# Shaping an antibody against a Holliday junction resolvase

The target is a bacterial Holliday junction resolvase, an enzyme that cuts four-way DNA junctions.

Target sequence: MNKKAKGNRNEYKTMRLLESVGYECFRMAASKGAFDVIAVSPSDVLLIQVKSNRFPSSLEMETIKAFECPINARKLIHVWQDRKRLPVVKEV

Starting antibody Fv: VH: EVQLVESGGGLVQPGGSLRLSCAASGFTFSSYRMNWVRQAPGKGLEWVGQIGTGTQPVTTHYAESVKGRFTISRDDSKNSLYLQMNSLKTEDTAVYYCARSTRNGQSLEYWGQGTTVTVSS VL: DIVMTQTPLSLSVTPGQPASISCKSSQSDLILGVPNHLNWVLQKPGQSPQRLIYEISKRASGVPDRFSGSGSGTDFTLKISRVEAEDVGVYYCMQVILEPTFGQGTKLEIK

Computed backbone of the complex, before any changes:
């Protein structure tokens, strides 16, 4: 499976997962952003970077940490591993 | 008032097929994800599967116990949900309920009265 | 797969007395970084199931305030402050991460 197709599939897995618990989710169109998925509820916003089989690099982590957002926004990393139904989740 | 009415249950031999229907009223059917849940005699509730909303093809999900044998479909113009059951086994004997998910999330807000499927020789 | 475990599986209560049902999830709500949206469902004798509690502690429409839900993480509780005859039936906890998953059920009887 090519890396872009696998990355896109895992973004949709994150969206399905968060939609199941009441979020409305949107994919980011460009690869230049710090986040791949935005999830919105009545009370908070999740900004999610989606990775396949690895955590973000130190440079990627610095970009995520530096992103300024409202106090009700939370930054998450979803790491999808092959054959797993749930991701490893880290809050930044 | 939201109403969900299942039909199509009956007696069928192992290996046979059966098609269940759920007629919906009192809400905008096309806007809601719909579910099948079953209950074997004297047992608890078991989720069977779900069908999504939106443009075709809609997304479906199934419990592992029925994957490959059961197919969920919907006809939004008829406000109807369907369950096609093939290769039936005795362990599929149950009351089958249709249930409506909430708009956001997977809570099951409304349930039908159920229809009984008996799979026996 | 997520497993929901209820205790007790059967409960016999004198009318007017409290009842408490425990539900434990094999997965914490922290796995997503979001609250678990735990539900309670009641099936009265001869009836179809009906939603009782959603989002851990919110009562569905028409549910009396003697029913309350609480919990977090993996541990959740349904309480009935004063059991009435109409409360007999089987109570299921249900989690909603990805797809609905039910506990085994707790049968409530009047003694």
């Amino acid at each position: 499976m090519n890396k872009k197709a696998k990355g896109n599939r895992n973004e949709y897995k994150t969206m399905r997962l968060l939609e199941s618990v009441g979020y409305e989710c949107f994919r980011m169109a460009a690869s230049k952003g710090a986040f791949d998925v935005i999830a919105v509820s009545p009370s908070d916003v999740l900004l999610i970077q989606v990775k396949s089989n690895r955590f973000p690099s130190s440079l990627e982590m610095e970009t995520i940490k530096a992103f300024e957002c409202p106090i009700n926004a939370r930054k998450l990393i979803h790491v999808w591993q092959d054959r797993k139904r749930l991701p490893v989740v880290k809050e930044v | 008032e939201v109403q969900l009415v299942e039909s199509g249950g009956g007696l069928v031999q192992p290996g046979g097929s059966l098609r269940l229907s759920c007629a919906a009223s009192g809400f905008t059917f096309s806007s809601y994800r719909m579910n099948w849940v079953r209950q074997a005699p004297g047992k608890g509730l078991e989720w069977v599967g779900q069908i999504g909303t939106g443009t075709q093809p809609v997304t479906t999900h199934y419990a592992e116990s029925v994957k490959g044998r059961f197919t969920i479909s919907r006809d939004d113009s008829k406000n109807s949900l369907y369950l096609q059951m093939n290769s039936l086994k005795t362990e599929d004997t149950a009351v089958y309920y249709c249930a409506r998910s909430t708009r956001n999330g997977q809570s099951l807000e409304y349930w039908g009265q159920g229809t009984t499927v008996t799979v026996s020789s | 797969d997520i497993v929901m475990t209820q205790t007790p599986l059967s409960l016999s209560v004198t009318p007017g007395q409290p009842a408490s049902i425990s539900c434990k999830s094999s997965q914490s709500d922290l796995i997503l970084g979001v609250p678990n949206h735990l539900n309670w469902v009641l099936q009265k004798p001869g009836q179809s199931p009906q939603r009782l509690i959603y989002e851990i502690s919110k009562r569905a429409s028409g549910v009396p305030d003697r029913f309350s839900g609480s919990g977090s993480g993996t541990d959740f509780t349904l309480k009935i402050s004063r059991v009435e005859a109409e409360d007999v039936g089987v109570y299921y906890c249900m989690q909603v991460i990805l797809e609905p998953t039910f506990g085994q059920g707790t049968k409530l009887e009047i003694k």

Numbering is sequential along each chain. Antibody residues are marked heavy or light, and unmarked residues are the target's.

The site includes a helical stretch from Arg16 to Val21, the following Gly22, Tyr23 and Glu24, a loop bearing Arg85 and Leu86, and strand residues Arg74, Leu76, Val89 and Glu91.

In the starting design, our first reference, CDR-L3 sets light Leu98 against Arg16, Leu17, Arg85 and Leu86, while light Glu99 forms salt bridges with both arginines. CDR-H3 makes backbone hydrogen bonds to Glu19 and Ser20, and CDR-L1 reaches Val21, Tyr23 and Arg74. Every structure and outcome here is a computed prediction, with no binding measured.

## 1. Heavy N104P and light L32I/I97T

What happens when these changes alter three loops at once?

Result: The candidate is predicted to destabilize the complex greatly, and no reliable pose emerges. In the reference, heavy Asn104 rests on Gly22, while light Leu32 and light Ile97 graze mostly hydrophobic surface. Proline may distort CDR-H3, but no change is isolated.

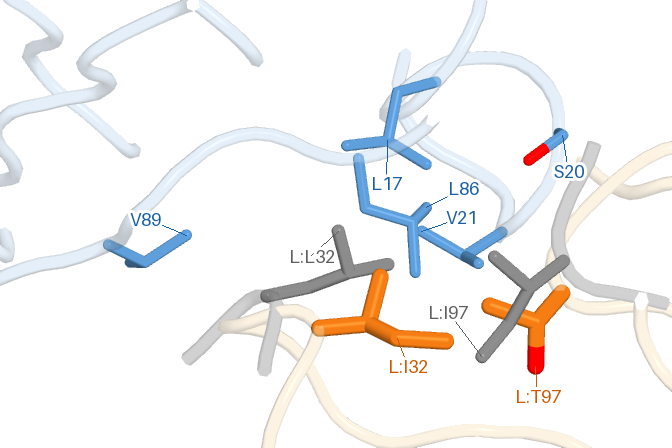
Light I97T/L32I near target Leu17, Val21, Leu86 and Val89, with old side chains gray, new ones orange and target residues blue. Here and below, any dashes link polar atoms that lie close in one sampled model; the text counts only contacts that most of the models share.

## 2. Heavy T102S/Q106N and light V96I

Do three conservative changes matter?

Result: Together they are predicted to destabilize the complex. Heavy Gln106 has a backbone hydrogen bond with Ser20, whereas heavy Asn106 holds no stable contact here, and neighboring contacts with Glu19 and Gly22 disappear. CDR-H3 seems to loosen, though the responsible change is unknown.

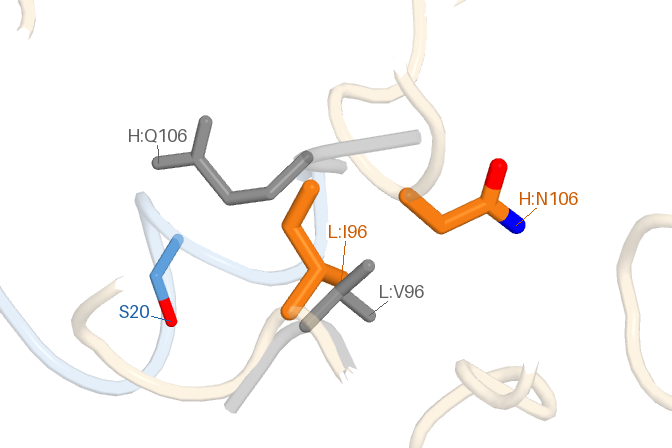
Heavy Q106N and light V96I beside target Ser20, with the old binder overlaid on the new pose.

## 3. Heavy G105Y and light L32V/V96T

How does an added ring fare alongside two subtler changes?

Result: Strong destabilization is predicted, with no dependable placement. Heavy Gly105 bonds to the Glu19 backbone in the reference. Tyrosine might crowd that approach, but either light change could contribute.

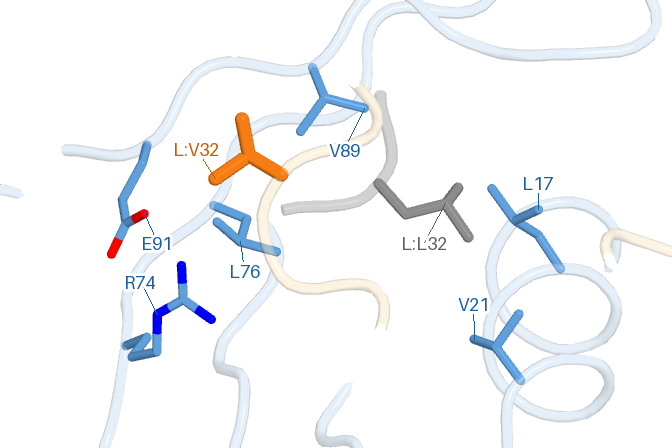
Light L32V near target Leu17, Leu76 and Val89.

## 4. Heavy Q106Y and light I31V/V96D

What if this trio brings a ring and a charge near Ser20?

Result: It is predicted to destabilize the complex severely, leaving the pose uncertain. Heavy Gln106 lies against Ser20 and light Val96 skims it, so bulk or a poorly solvated aspartate may be costly there.

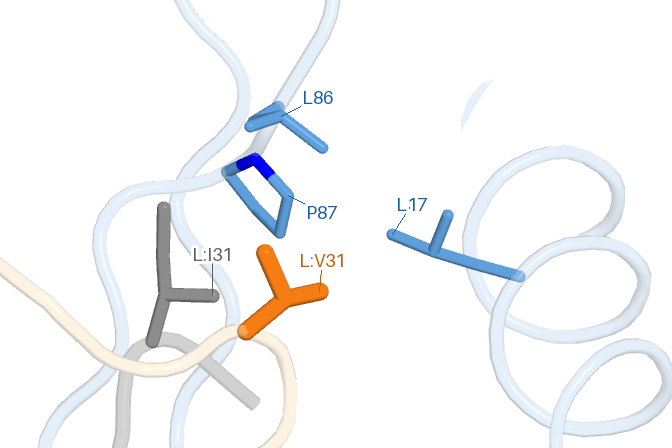
Light I31V with target Leu17, Leu86 and Pro87.

## 5. Light I31V

What does light I31V do alone?

Result: Predicted stability is essentially unchanged, and the reference stays. Both side chains merely brush Val89, suggesting that the previous loss involves the other two changes.

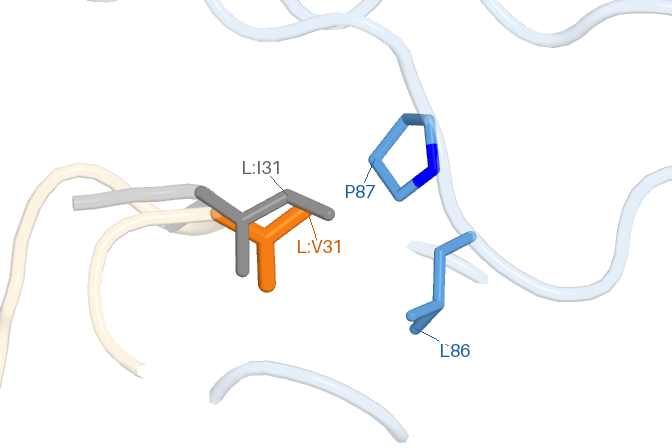
Light I31V beside target Leu86 and Pro87.

## 6. Light V34Y

How does tyrosine compare with light Val34?

Result: It is predicted to destabilize the complex. Valine touches Val21 and Tyr23; tyrosine keeps Val21 and trades Tyr23 for Leu18, Leu46 and Leu76. The ring may fit awkwardly despite its wider reach.

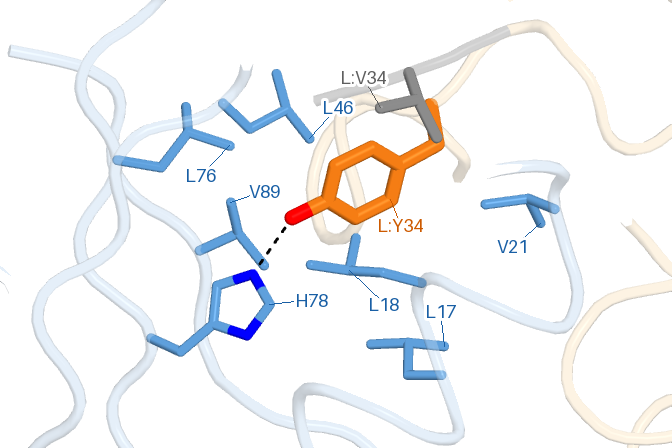
Light V34Y among target Leu18, Val21, Leu46 and Leu76.

## 7. Light Q27L/L32M/L98V

What follows from these three hydrophobic replacements?

Result: The complex is predicted to be much less stable, with no trustworthy pose. Light Gln27 and light Leu98 both meet Leu86 in the reference. Valine may be too short to replace the leucine, although its effect is not separated.

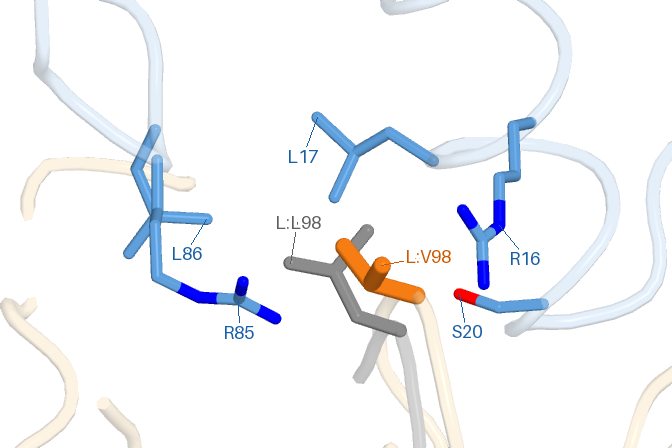
Light L98V facing target Arg16, Leu17, Arg85 and Leu86.

## 8. Light I97L/L98F/E99I

What if this stretch of CDR-L3 becomes entirely nonpolar?

Result: The candidate is predicted to destabilize the complex sharply and cannot be placed reliably. Isoleucine cannot reproduce the salt bridges of light Glu99, and phenylalanine may overfill the space beside Leu17 and Leu86.

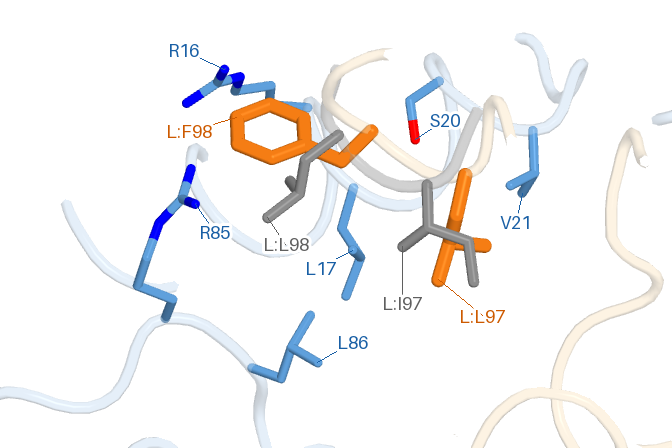
Light L98F/I97L overlaid on the earlier pose, near target Arg16, Leu17, Arg85 and Leu86.

## 9. Heavy G105R and light L32D/G33T

What comes of adding two charges and a threonine?

Result: Predicted stability stays about level, so the changes are not kept. Heavy Arg105 still bonds to the Glu19 backbone and adds a salt bridge to Glu24, while light Thr33 reaches Leu76. However, heavy Asn104 leaves Gly22 and heavy Gln106 shifts from Ser20 to Val21, so gains and losses may cancel.

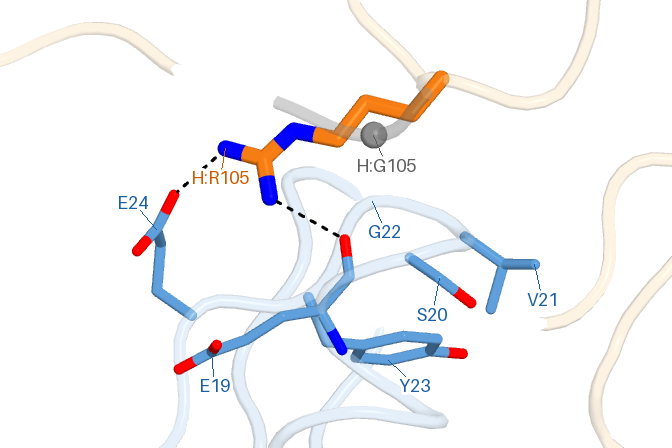
Heavy G105R along target Glu19 through Glu24.

## 10. Light G33K

What does lysine do in place of light Gly33?

Result: It is predicted to stabilize the complex, and this candidate becomes the reference. The backbone hydrogen bond to Arg74 persists, and the new side chain lies across Leu76, Val89 and Glu91. Its hydrocarbon stem plausibly covers the nonpolar pair while its charge suits the glutamate. CDR-H3 also shifts its hydrogen bonds from Glu19 and Ser20 to Val21 and Gly22.

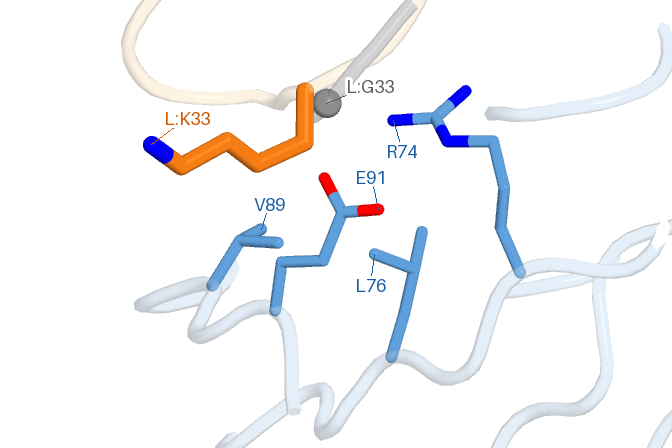
Light G33K with target Arg74, Leu76, Val89 and Glu91.

## 11. Light L32H/L98G/E99D

How do shorter CDR-L3 residues fare with a histidine in CDR-L1?

Result: Marked destabilization is predicted, and the pose is unresolved. Glycine removes the side chain that meets Leu17, Arg85 and Leu86, while aspartate may reach the arginines less easily.

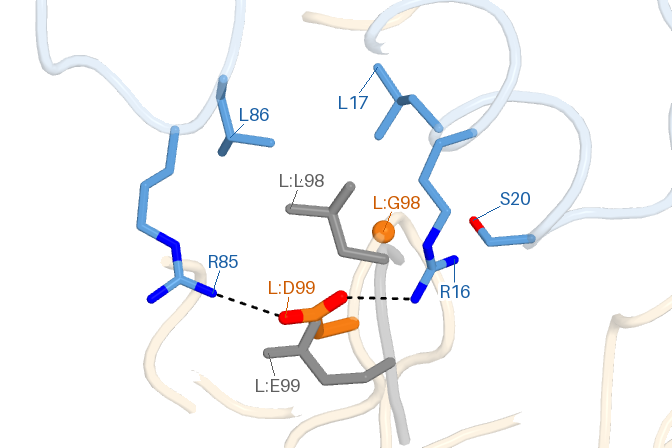
Light L98G/E99D near target Arg16, Leu17, Arg85 and Leu86.

## 12. Light P35I

What happens when isoleucine replaces light Pro35?

Result: The change is predicted to destabilize the complex. A glancing contact with Tyr23 becomes firmer, but light Lys33 loses Glu91 and CDR-H3 contacts rearrange. Proline may help by holding CDR-L1 in shape.

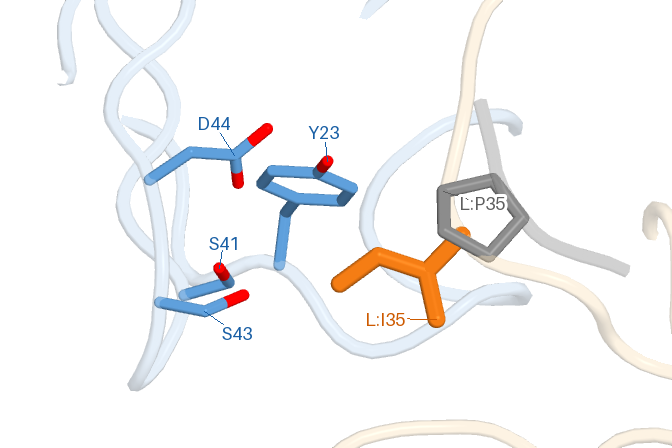
Light P35I near target Tyr23, Ser41, Ser43 and Asp44.

## 13. Light L98E

With arginines nearby, how does glutamate compare with light Leu98?

Result: It is predicted to destabilize the complex greatly. Glutamate keeps the backbone hydrogen bond to Ser20 and gains a salt bridge with Arg85, but loses leucine's packing against Leu17, Arg85 and Leu86. Nonpolar coverage appears to matter more here than another charge pair.

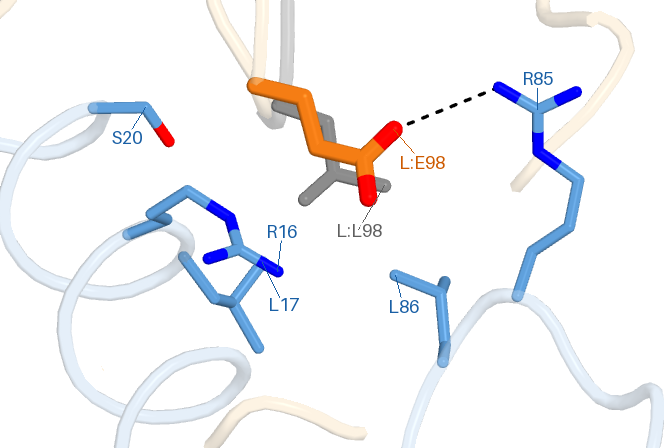
Light L98E among target Leu17, Ser20, Arg85 and Leu86.

## 14. Heavy R33K and light V96S/L98T

What about two hydroxyls in CDR-L3 and a lysine in CDR-H1?

Result: A large loss of stability is predicted, without a credible pose. Heavy Arg33 and light Val96 only graze the helix in the reference, so losing light Leu98 is the likeliest cause, though unproven.

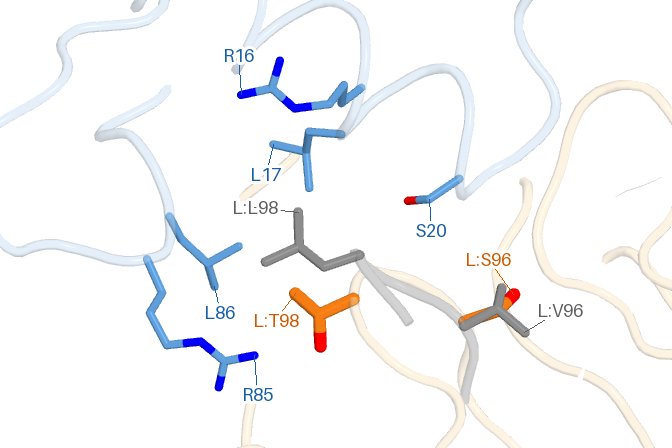
Light L98T/V96S near target Leu17, Ser20 and Leu86.

## 15. Heavy G105K and light K33Q/V96I

What if this combination moves a positive charge from CDR-L1 to CDR-H3?

Result: It is predicted to destabilize the complex. Light Gln33 retains Arg74, Leu76 and Val89 but misses Glu91. Heavy Lys105 meets Gly22, while heavy Gln106 loses its bond to Val21. This fits a role for the charge of light Lys33 without isolating it.

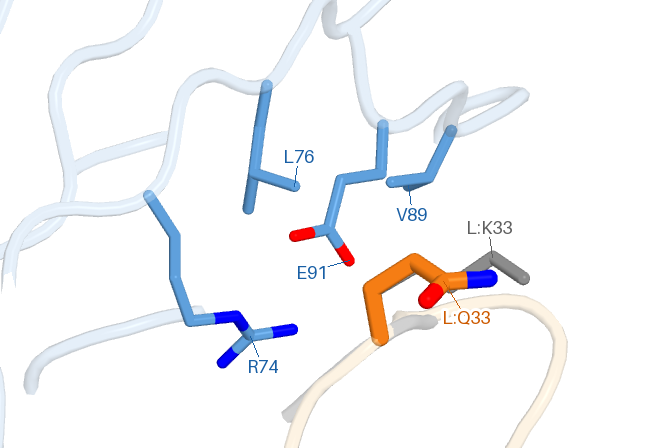
Light K33Q with target Arg74, Leu76, Val89 and Glu91.

## 16. Light I97K

What does lysine do in place of light Ile97?

Result: This single change is predicted to destabilize the complex severely, leaving no convincing pose. The isoleucine only skims Leu17, Ser20, Val21 and Leu86, but such largely nonpolar surroundings probably accommodate a charge poorly.

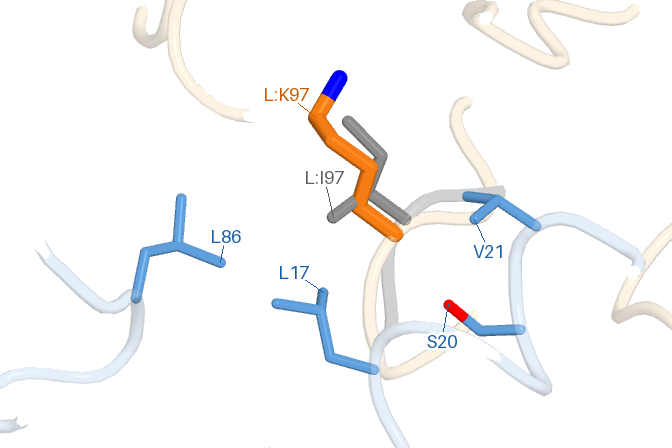
Light I97K near target Leu17, Ser20, Val21 and Leu86.

## 17. Light I97L

And leucine at the same position?

Result: Destabilization is again predicted, though less than with lysine. Leucine settles against Val21, as does light His37, while heavy Gln106 loses its hydrogen bond there. The contacts do not clearly explain the loss; isoleucine's branching may support the loop.

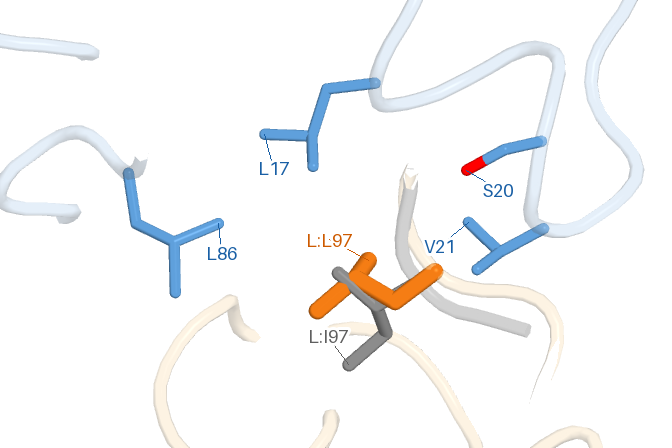
Light I97L beside target Leu17, Ser20, Val21 and Leu86.

## 18. Heavy N104R/Q106N and light V34I

What does an arginine bring when joined by two conservative changes?

Result: The candidate is predicted to stabilize the complex and becomes the reference. Heavy Arg104 trades a backbone bond with Gly22 for packing there and a salt bridge to Glu24. Heavy Asn106 bonds to Ser20 instead of Val21, and heavy Gly105 regains Glu19. Light Ile34 keeps Val21 but releases Tyr23. The salt bridge is a plausible contributor, but the credit belongs to the set.

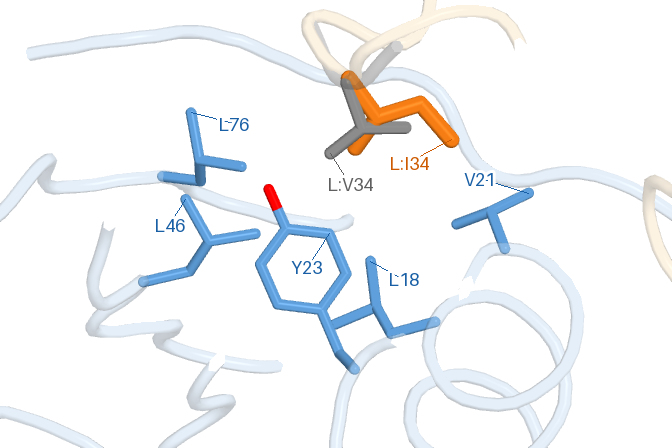
Light V34I among target Leu18, Val21, Tyr23, Leu46 and Leu76.

## What this target wants

The best design carries heavy N104R/Q106N and light G33K/V34I. Its complex is predicted to be far more stable than the starting one, with moderate confidence in the interface.

Final sequence: VH: EVQLVESGGGLVQPGGSLRLSCAASGFTFSSYRMNWVRQAPGKGLEWVGQIGTGTQPVTTHYAESVKGRFTISRDDSKNSLYLQMNSLKTEDTAVYYCARSTRRGNSLEYWGQGTTVTVSS VL: DIVMTQTPLSLSVTPGQPASISCKSSQSDLILKIPNHLNWVLQKPGQSPQRLIYEISKRASGVPDRFSGSGSGTDFTLKISRVEAEDVGVYYCMQVILEPTFGQGTKLEIK

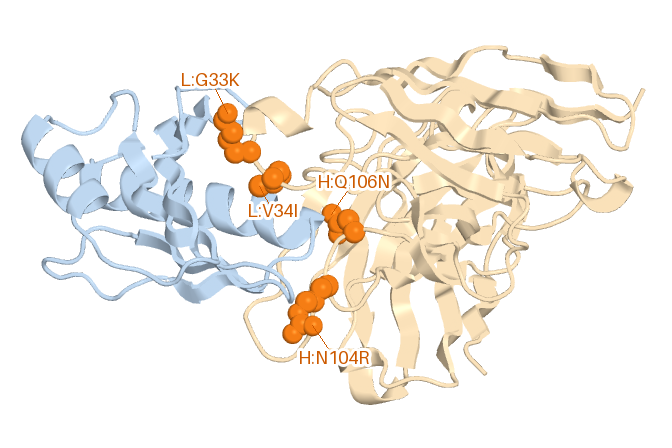
The whole final complex, target pale blue and binder pale orange, with changed side chains as orange spheres.

The predictions favor a CDR-L3 with light Ile97 and light Leu98 at the hydrophobic patch around Leu17 and Leu86, and an acidic light Glu99 pairing with Arg16 and Arg85. In CDR-L1, they favor the long, positive light Lys33 across Leu76, Val89 and Glu91, followed by a branched aliphatic residue and proline. In CDR-H3, they favor backbone hydrogen bonds at the helix end, with heavy Arg104 reaching Glu24 in the combination tested.

They disfavor a charge replacing light Ile97 or light Leu98, tyrosine at light position 34, and isoleucine replacing light Pro35. Every candidate lacking light Leu98 is predicted to be far less stable, even when it gains a salt bridge in exchange.